# A Helical Minibinder Against a Bacteroidales Rieske Protein

A glutamine on a loop is the landmark of this site on a Rieske domain-containing protein from Bacteroidales. Its amide can both donate and accept hydrogen bonds, and both helices of a 65-residue minibinder converge on it. Every structure and every effect on binding described here is a computational prediction, with no measurement behind it.

Target sequence: MRAKIAKLLVIAASFFLPSSCGEDEPEIVPDVPVHIEFYLNEPFYNNITVPMGAVKIPNEGYNNNGIIVFRLNQEEIVAFDATCPQHIAVNASVALDENGSGTATCPHCHTVYYFYNNGYPTKGYKLKSYQVSFRGDLVGIYN

Starting binder: SEEEKQFIAYILDEIMRALDRIRKRLQRMLLRSKDDKEKERIIDRIGIVYMIYTAVYNMKMRVLQ

Computed backbone of the complex, before any changes:
């Protein structure tokens, strides 16, 4: 009886162990400190005042490859490191595609990343994401 | 009238919120998908939802002019 109870407790304890690796894709691009603040009324950020708009902030993020900021909808802004995760050693920076496409393309491997799909390509690793705070006109990007 | 414009904009906003819920559902399906062809189809559907969202947004902006 005690041995059966001990086995049940071990099995139950295994079910309560937290998983540190959930459903998210691993972040391949290394972390660097990021802390950016800006106001949406600044001319550089005009494209992200409407949905589907995007800008690329130069000289930010991993290896200064840039940070893409995308207006996901009327209420949300998302941000991604521009470093192509498929081949980090090449150090390619994805380029914004046509205005309103919601995509960027790696100049080296030609992988297309969909900002409206959390930075995922059709195949391969997604773009590294950053946290975004958005209150009134003030936007913050950080990790 | 301004009241009519605001009511139409409210309806368009509700449609946009519904489209956002559909997009989020498709994104969860994409995360669970294990087949590359299925992933491509789901990404295409997300793109269509976004095209509709943008069209509704443009209607809202024209109404509020």
């Amino acid at each position: 009886m005690r041995a059966k109870i001990a086995k049940l407790l071990v099995i139950a304890a295994s079910f309560f162990l937290p998983s540190s690796c959930g459903e998210d894709e691993p972040e391949i691009v290394p972390d660097v400190p990021v802390h950016i603040e800006f106001y949406l009324n600044e001319p550089f950020y005009n494209n992200i005042t409407v949905p589907m708009g995007a800008v690329k902030i130069p000289n930010e993020g991993y290896n200064n490859n840039g940070i893409i900021v995308f207006r996901l909808n009327q209420e949300e802004i998302v941000a991604f490191d521009a470093t192509c995760p498929q081949h980090i050693a090449v150090n390619a920076s994805v380029a914004l595609d046509e205005n309103g496409s919601g995509t960027a393309t790696c100049p080296h491997c030609h992988t297309v990343y969909y900002f409206y799909n959390n930075g995922y390509p059709t195949k391969g690793y997604k773009l590294k994401s950053y946290q975004v705070s958005f209150r009134g006109d003030l936007v913050g990007i950080y990790n | 009238s301004e009241e009519e414009k605001q009511f139409i904009a409210y309806i368009l906003d509700e449609i946009m919120r519904a489209l956002d819920r559909i997009r989020k559902r498709l994104q969860r399906m994409l995360l669970r998908s294990k087949d590359d062809k299925e992933k491509e189809r789901i990404i295409d559907r997300i793109g269509i939802v976004y095209m509709i969202y943008t069209a509704v947004y443009n209607m809202k902006m024209r109404v509020l002019q």

That glutamine is the target's Gln74. The binder's first helix runs past it and past target residues Asn73 and Leu72 toward Tyr120. The second helix lays its own Tyr50, Tyr53 and Tyr57 across a surface that includes the target's Val50, Pro51, Met52 and Phe70. Each variant makes one change to the binder and is compared with the parent, the best design up to that point.

## 1. Asp13Thr

With Asp13Thr, the modelled interaction gets much weaker. In the parent, this first-helix aspartate forms a hydrogen bond with the target's Gln74. Threonine lacks the carboxylate and suits a helix rather poorly, and either could matter, but the variant cannot be placed reliably on the target, so its contacts are unknown. Asp13 stays.

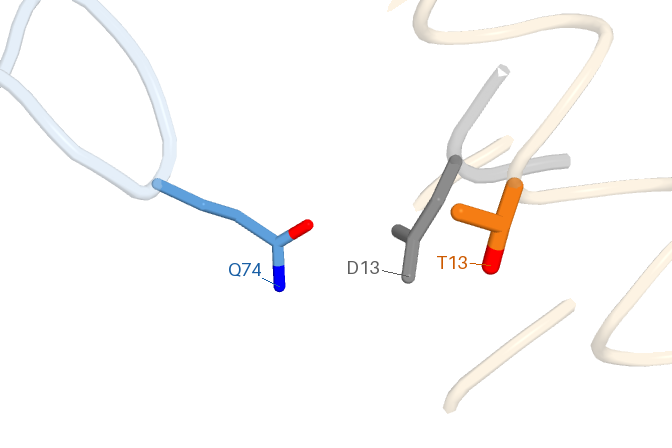
Asp13Thr beside the target's Gln74, with the old side chain in gray, the new one in orange and the target in blue. The close-ups each come from a single predicted structure, whose polar contacts are dashed; only those that persist from model to model count as bonds in the text.

## 2. Arg17Ile

Arg17Ile brings a predicted loss and is set aside. Neither side chain keeps a consistent contact with the target from this first-helix position, so the contacts do not explain the result. Replacing a charged residue with a branched hydrocarbon may affect the helix itself.

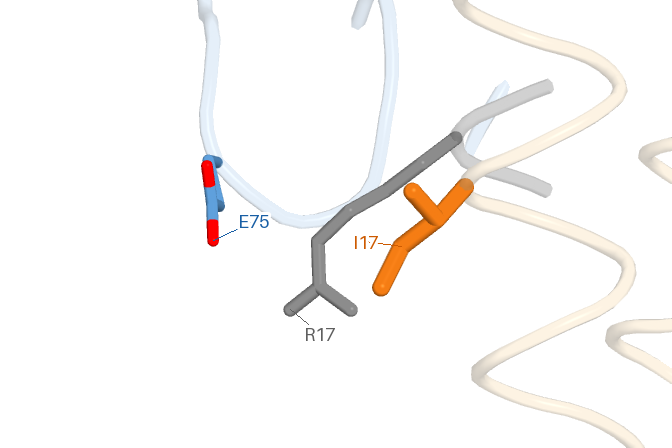
Arg17Ile, shown with the target's Glu75.

## 3. Met16Thr

The change Met16Thr weakens the modelled interaction. Methionine reaches from the first helix to rest against the target's Gln74, whereas the variant's position on the target is too uncertain to read. Threonine is shorter and branches next to the backbone, which plausibly unsettles this stretch of helix. The parent keeps Met16.

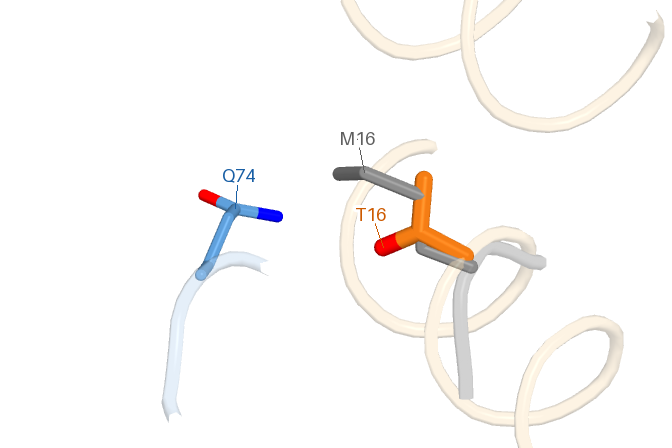
Met16Thr and Gln74 of the target.

## 4. Ile43Leu

Ile43Leu leaves predicted binding essentially unchanged. From the second helix, either isomer lies against the target's Tyr114 and Thr122, suggesting that the position of the branch matters little here. The binder's Leu30 also gains a contact with target Asn117, but the variant has no overall advantage and is not kept.

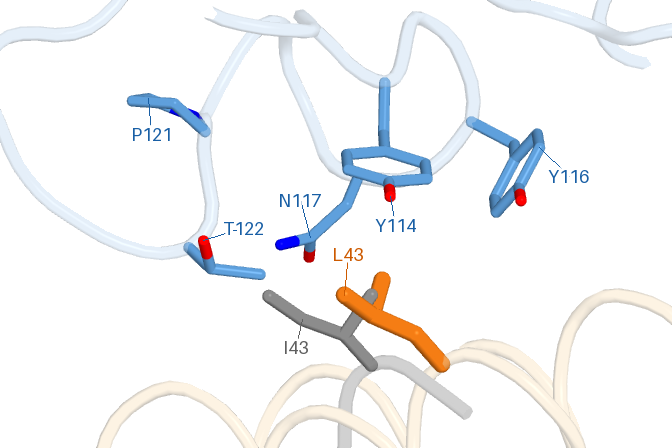
Ile43Leu among target residues Tyr114, Tyr116, Asn117, Pro121 and Thr122.

## 5. Ile43Val

Shortening the same side chain, Ile43Val, is neutral in the prediction. Valine has one carbon fewer yet still meets the target's Tyr114 and Thr122. This patch appears to accept aliphatic residues without demanding an exact shape, and the parent retains isoleucine.

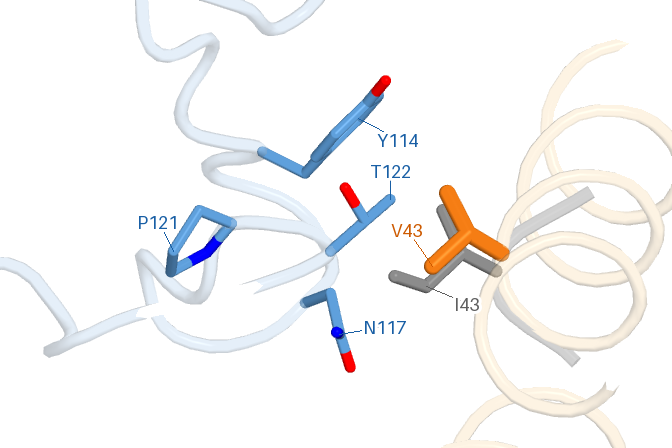
Ile43Val with the target's Tyr114, Asn117, Pro121 and Thr122.

## 6. Arg23Tyr

Arg23Tyr produces a large predicted loss. The first-helix arginine lies along the target's Leu72 and forms a salt bridge with its Glu76. A rigid, neutral ring probably cannot reproduce that combination of flexible reach and charge, although no dependable bound structure emerges to show what tyrosine does. The change is dropped.

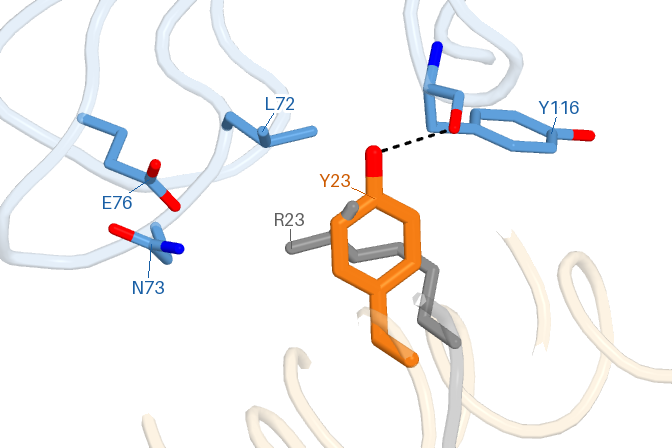
Arg23Tyr with target residues Leu72, Asn73, Glu76 and Tyr116.

## 7. Thr54Val

With Thr54Val, the modelled interaction gets much stronger. Threonine on the second helix only grazes Met52, a strand residue of the target, while valine settles against it. The two side chains are nearly the same size, so the likely benefit is the exchange of a hydroxyl for a methyl group, which is easier to bury beside methionine.

Farther along the interface, the target's Asn117 gains a hydrogen bond with binder Gln27 and a contact with binder Ile46, and these may contribute. This variant becomes the parent.

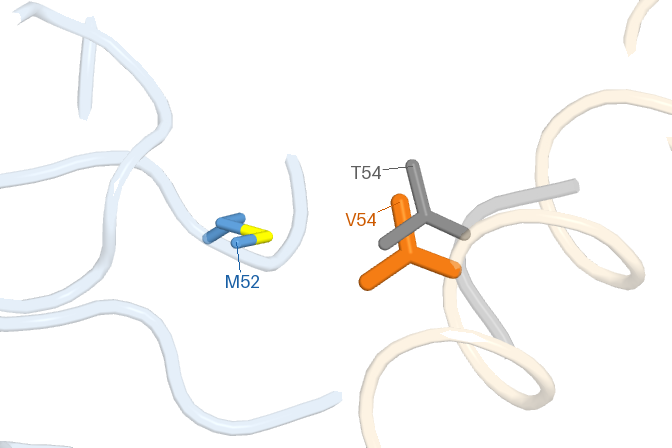
Thr54Val next to the target's Met52.

## 8. Met16Leu

Met16Leu, made on the Val54 parent, has no appreciable effect on predicted binding. Leucine only brushes the target's Gln74, where methionine makes fuller contact, so close packing there seems dispensable. Both residues favor helices, which may be why one can stand in for the other. Methionine is carried forward.

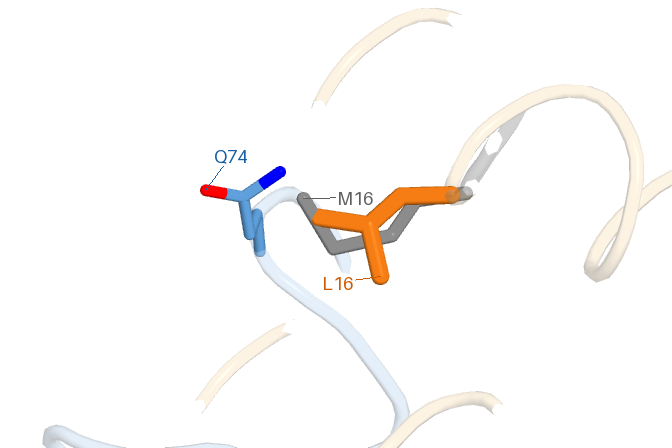
Met16Leu, shown with Gln74 of the target.

## 9. Tyr57Phe

The modelled interaction holds steady with Tyr57Phe. Phenylalanine covers the same target loop residues as the second-helix tyrosine: Val50, Pro51 and Gln74. Because the change removes only the hydroxyl, the ring appears to be the useful part. The parent keeps Tyr57.

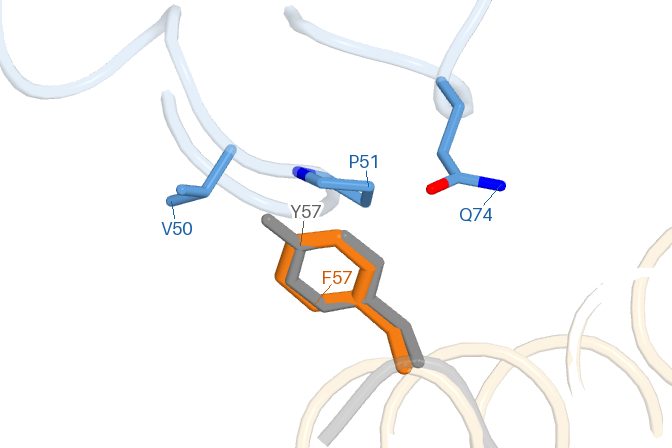
Tyr57Phe with the target's Val50, Pro51 and Gln74.

## 10. Arg23Val

Arg23Val sharply weakens the modelled interaction and is discarded. In this parent, arginine leans on the target's Leu72 without a steady salt bridge, and valine makes no lasting target contact at all. Binder residues Gln27 and Ile46 lose their contacts with target Asn117, and binder Tyr50 loses a hydrogen bond to the backbone of target Met52. Taken with the tyrosine variant, this suggests that a long, flexible side chain here helps seat both helices.

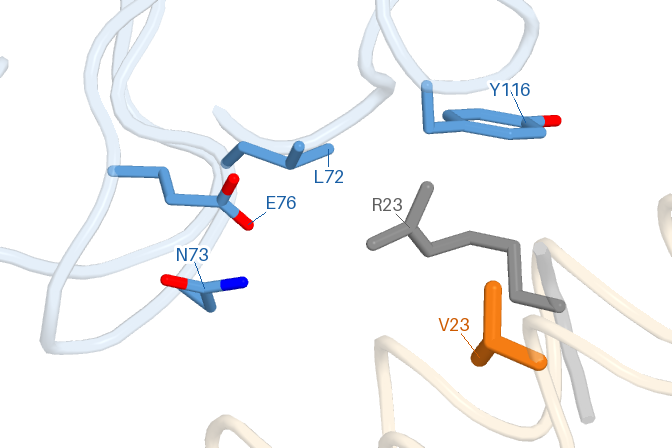
Arg23Val alongside Leu72, Asn73, Glu76 and Tyr116 of the target.

## 11. Asp13Leu

For Asp13Leu, the result is a predicted loss. Leucine makes only glancing contact with the target's Gln74, and its side chain cannot replace aspartate's hydrogen bond. Since threonine also fares poorly here, the carboxylate seems particularly well matched to the glutamine. Asp13 remains.

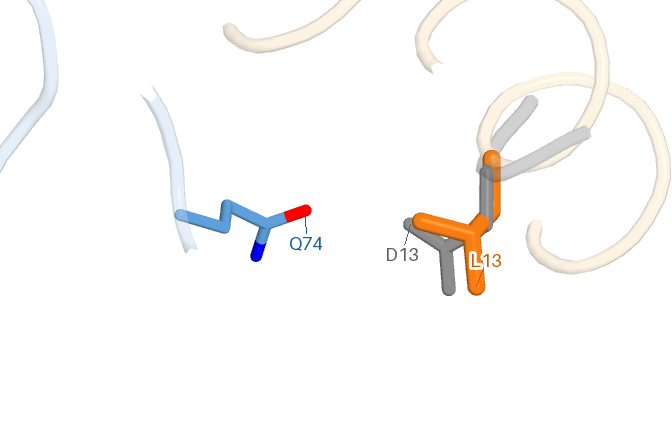
Asp13Leu near the target's Gln74.

## 12. Tyr57Gln

Tyr57Gln carries a heavy predicted loss. Glutamine touches the target's Asn73 and Gln74 and forms a hydrogen bond to the Gln74 backbone, but gives up the ring's contacts with Val50 and Pro51. On the binder's first helix, Asp13 and Met16 lose their contacts with Gln74, and Asp20 loses its hydrogen bond to Asn73. The new polar contact apparently cannot replace a ring that covers nonpolar surface and may position this end of the binder. Tyrosine stays.

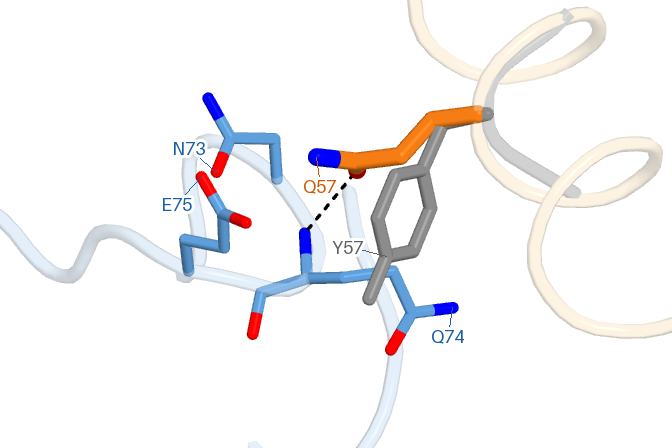
Tyr57Gln with target residues Asn73, Gln74 and Glu75, the old binder superimposed on the new pose.

## 13. Asp20Asn

Asp20Asn gives neither a clear gain nor a clear loss in predicted binding. Asparagine still rests against the target's Asn73 from the first helix, but without aspartate's hydrogen bond. That bond and the negative charge therefore seem to contribute little. The parent is unchanged.

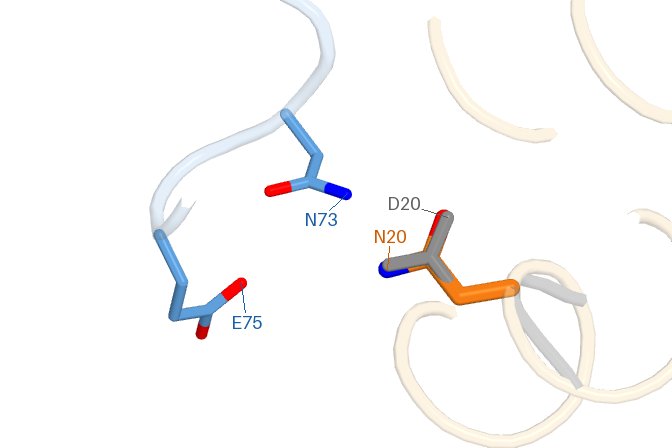
Asp20Asn with the target's Asn73 and Glu75.

## 14. Met16Thr on the Val54 parent

When Met16Thr is made in the presence of Val54, the modelled interaction again gets weaker. Threonine scarcely reaches the target's Gln74, but the same is true of the tolerated leucine, so lost packing alone is an unlikely cause. Here binder Asp13 also loses its hydrogen bond to Gln74, and binder Tyr57 its contact with target Val50. A local disturbance of the helix by threonine would fit all the results at this position. Met16 is retained.

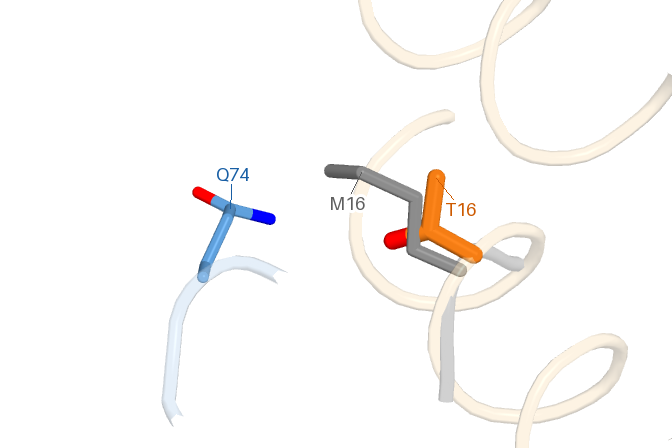
Met16Thr in the Val54 parent, with the target's Gln74.

## 15. Leu30Phe

Leu30Phe yields a predicted gain. Near the end of the first helix, leucine just skims the target's Asn117, whereas phenylalanine lies against the target's loop residue Tyr120. Contact between aromatic side chains probably accounts for the gain, which comes despite the loss of the hydrogen bond from binder Gln27 to Asn117. The variant, carrying Phe30 and Val54, becomes the parent.

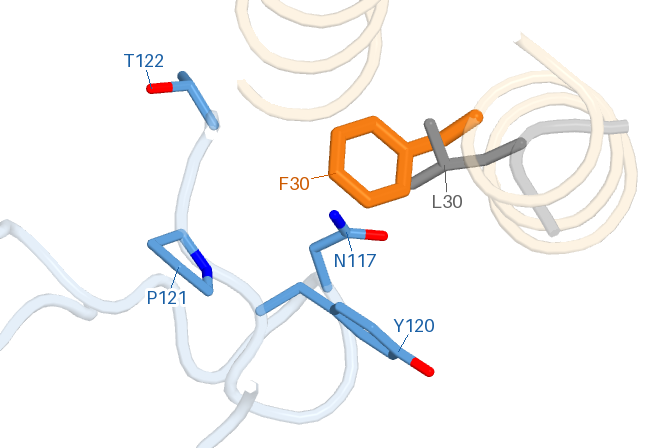
Leu30Phe among the target's Asn117, Tyr120, Pro121 and Thr122.

## 16. Asp36Arg

The charge reversal Asp36Arg leaves the modelled interaction about level. Aspartate, at the start of the second helix, forms a salt bridge with the target's Lys123, and arginine simply lies alongside that lysine. Water may screen the charges at this edge of the interface, making the ion pair worth little. The change is not adopted.

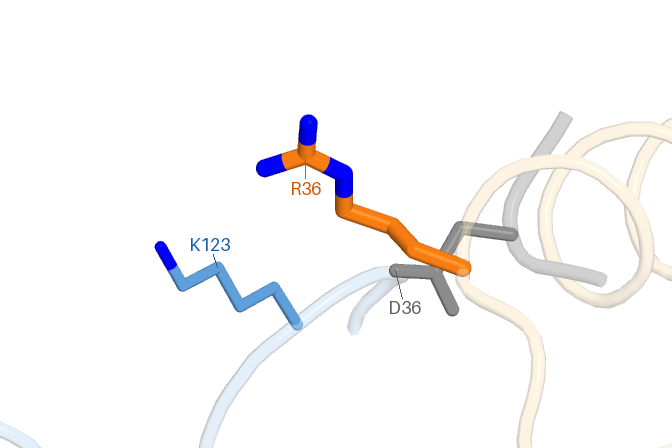
Asp36Arg beside Lys123 of the target.

## The resulting design

The best design of the series is Leu30Phe/Thr54Val. Its modelled interaction is much stronger than that of the starting binder, and its interface is predicted with confidence.

Final binder: SEEEKQFIAYILDEIMRALDRIRKRLQRMFLRSKDDKEKERIIDRIGIVYMIYVAVYNMKMRVLQ

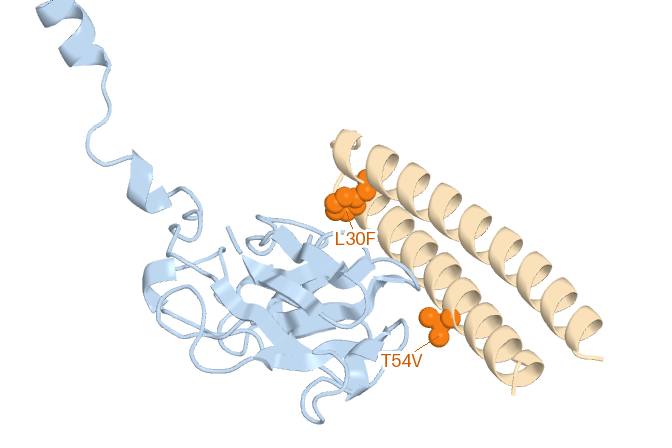
The whole final complex, with the target in pale blue, the binder in pale orange and the changed side chains, Phe30 and Val54, as orange spheres.

## What this target wants from a binder

The predictions favor a nonpolar face on the second helix: valine at position 54 against the target's Met52, and an aromatic ring, tyrosine or phenylalanine, at 57 over its Val50 and Pro51. Binder Tyr50 and Tyr53 combine packing with hydrogen bonds to the target backbone and look central, although no variant tests them. At position 43, isoleucine, leucine and valine serve about equally.

On the first helix, the predictions favor aspartate at 13 for the target's Gln74, a helix-friendly methionine or leucine at 16, the long arginine at 23 beside target Leu72, and phenylalanine at 30 against target Tyr120. Arginine is also preferred to isoleucine at 17, for reasons the contacts do not reveal. The hydrogen bond from Asp20 and the salt bridge from Asp36 appear optional.

By these predictions, the changes to avoid are a polar threonine at 54 or glutamine at 57, removal of the carboxylate at 13, and a short or rigid replacement for Arg23. Threonine, valine and isoleucine, which all branch next to the backbone, also deserve caution between positions 13 and 23, where each one tried brings a predicted loss.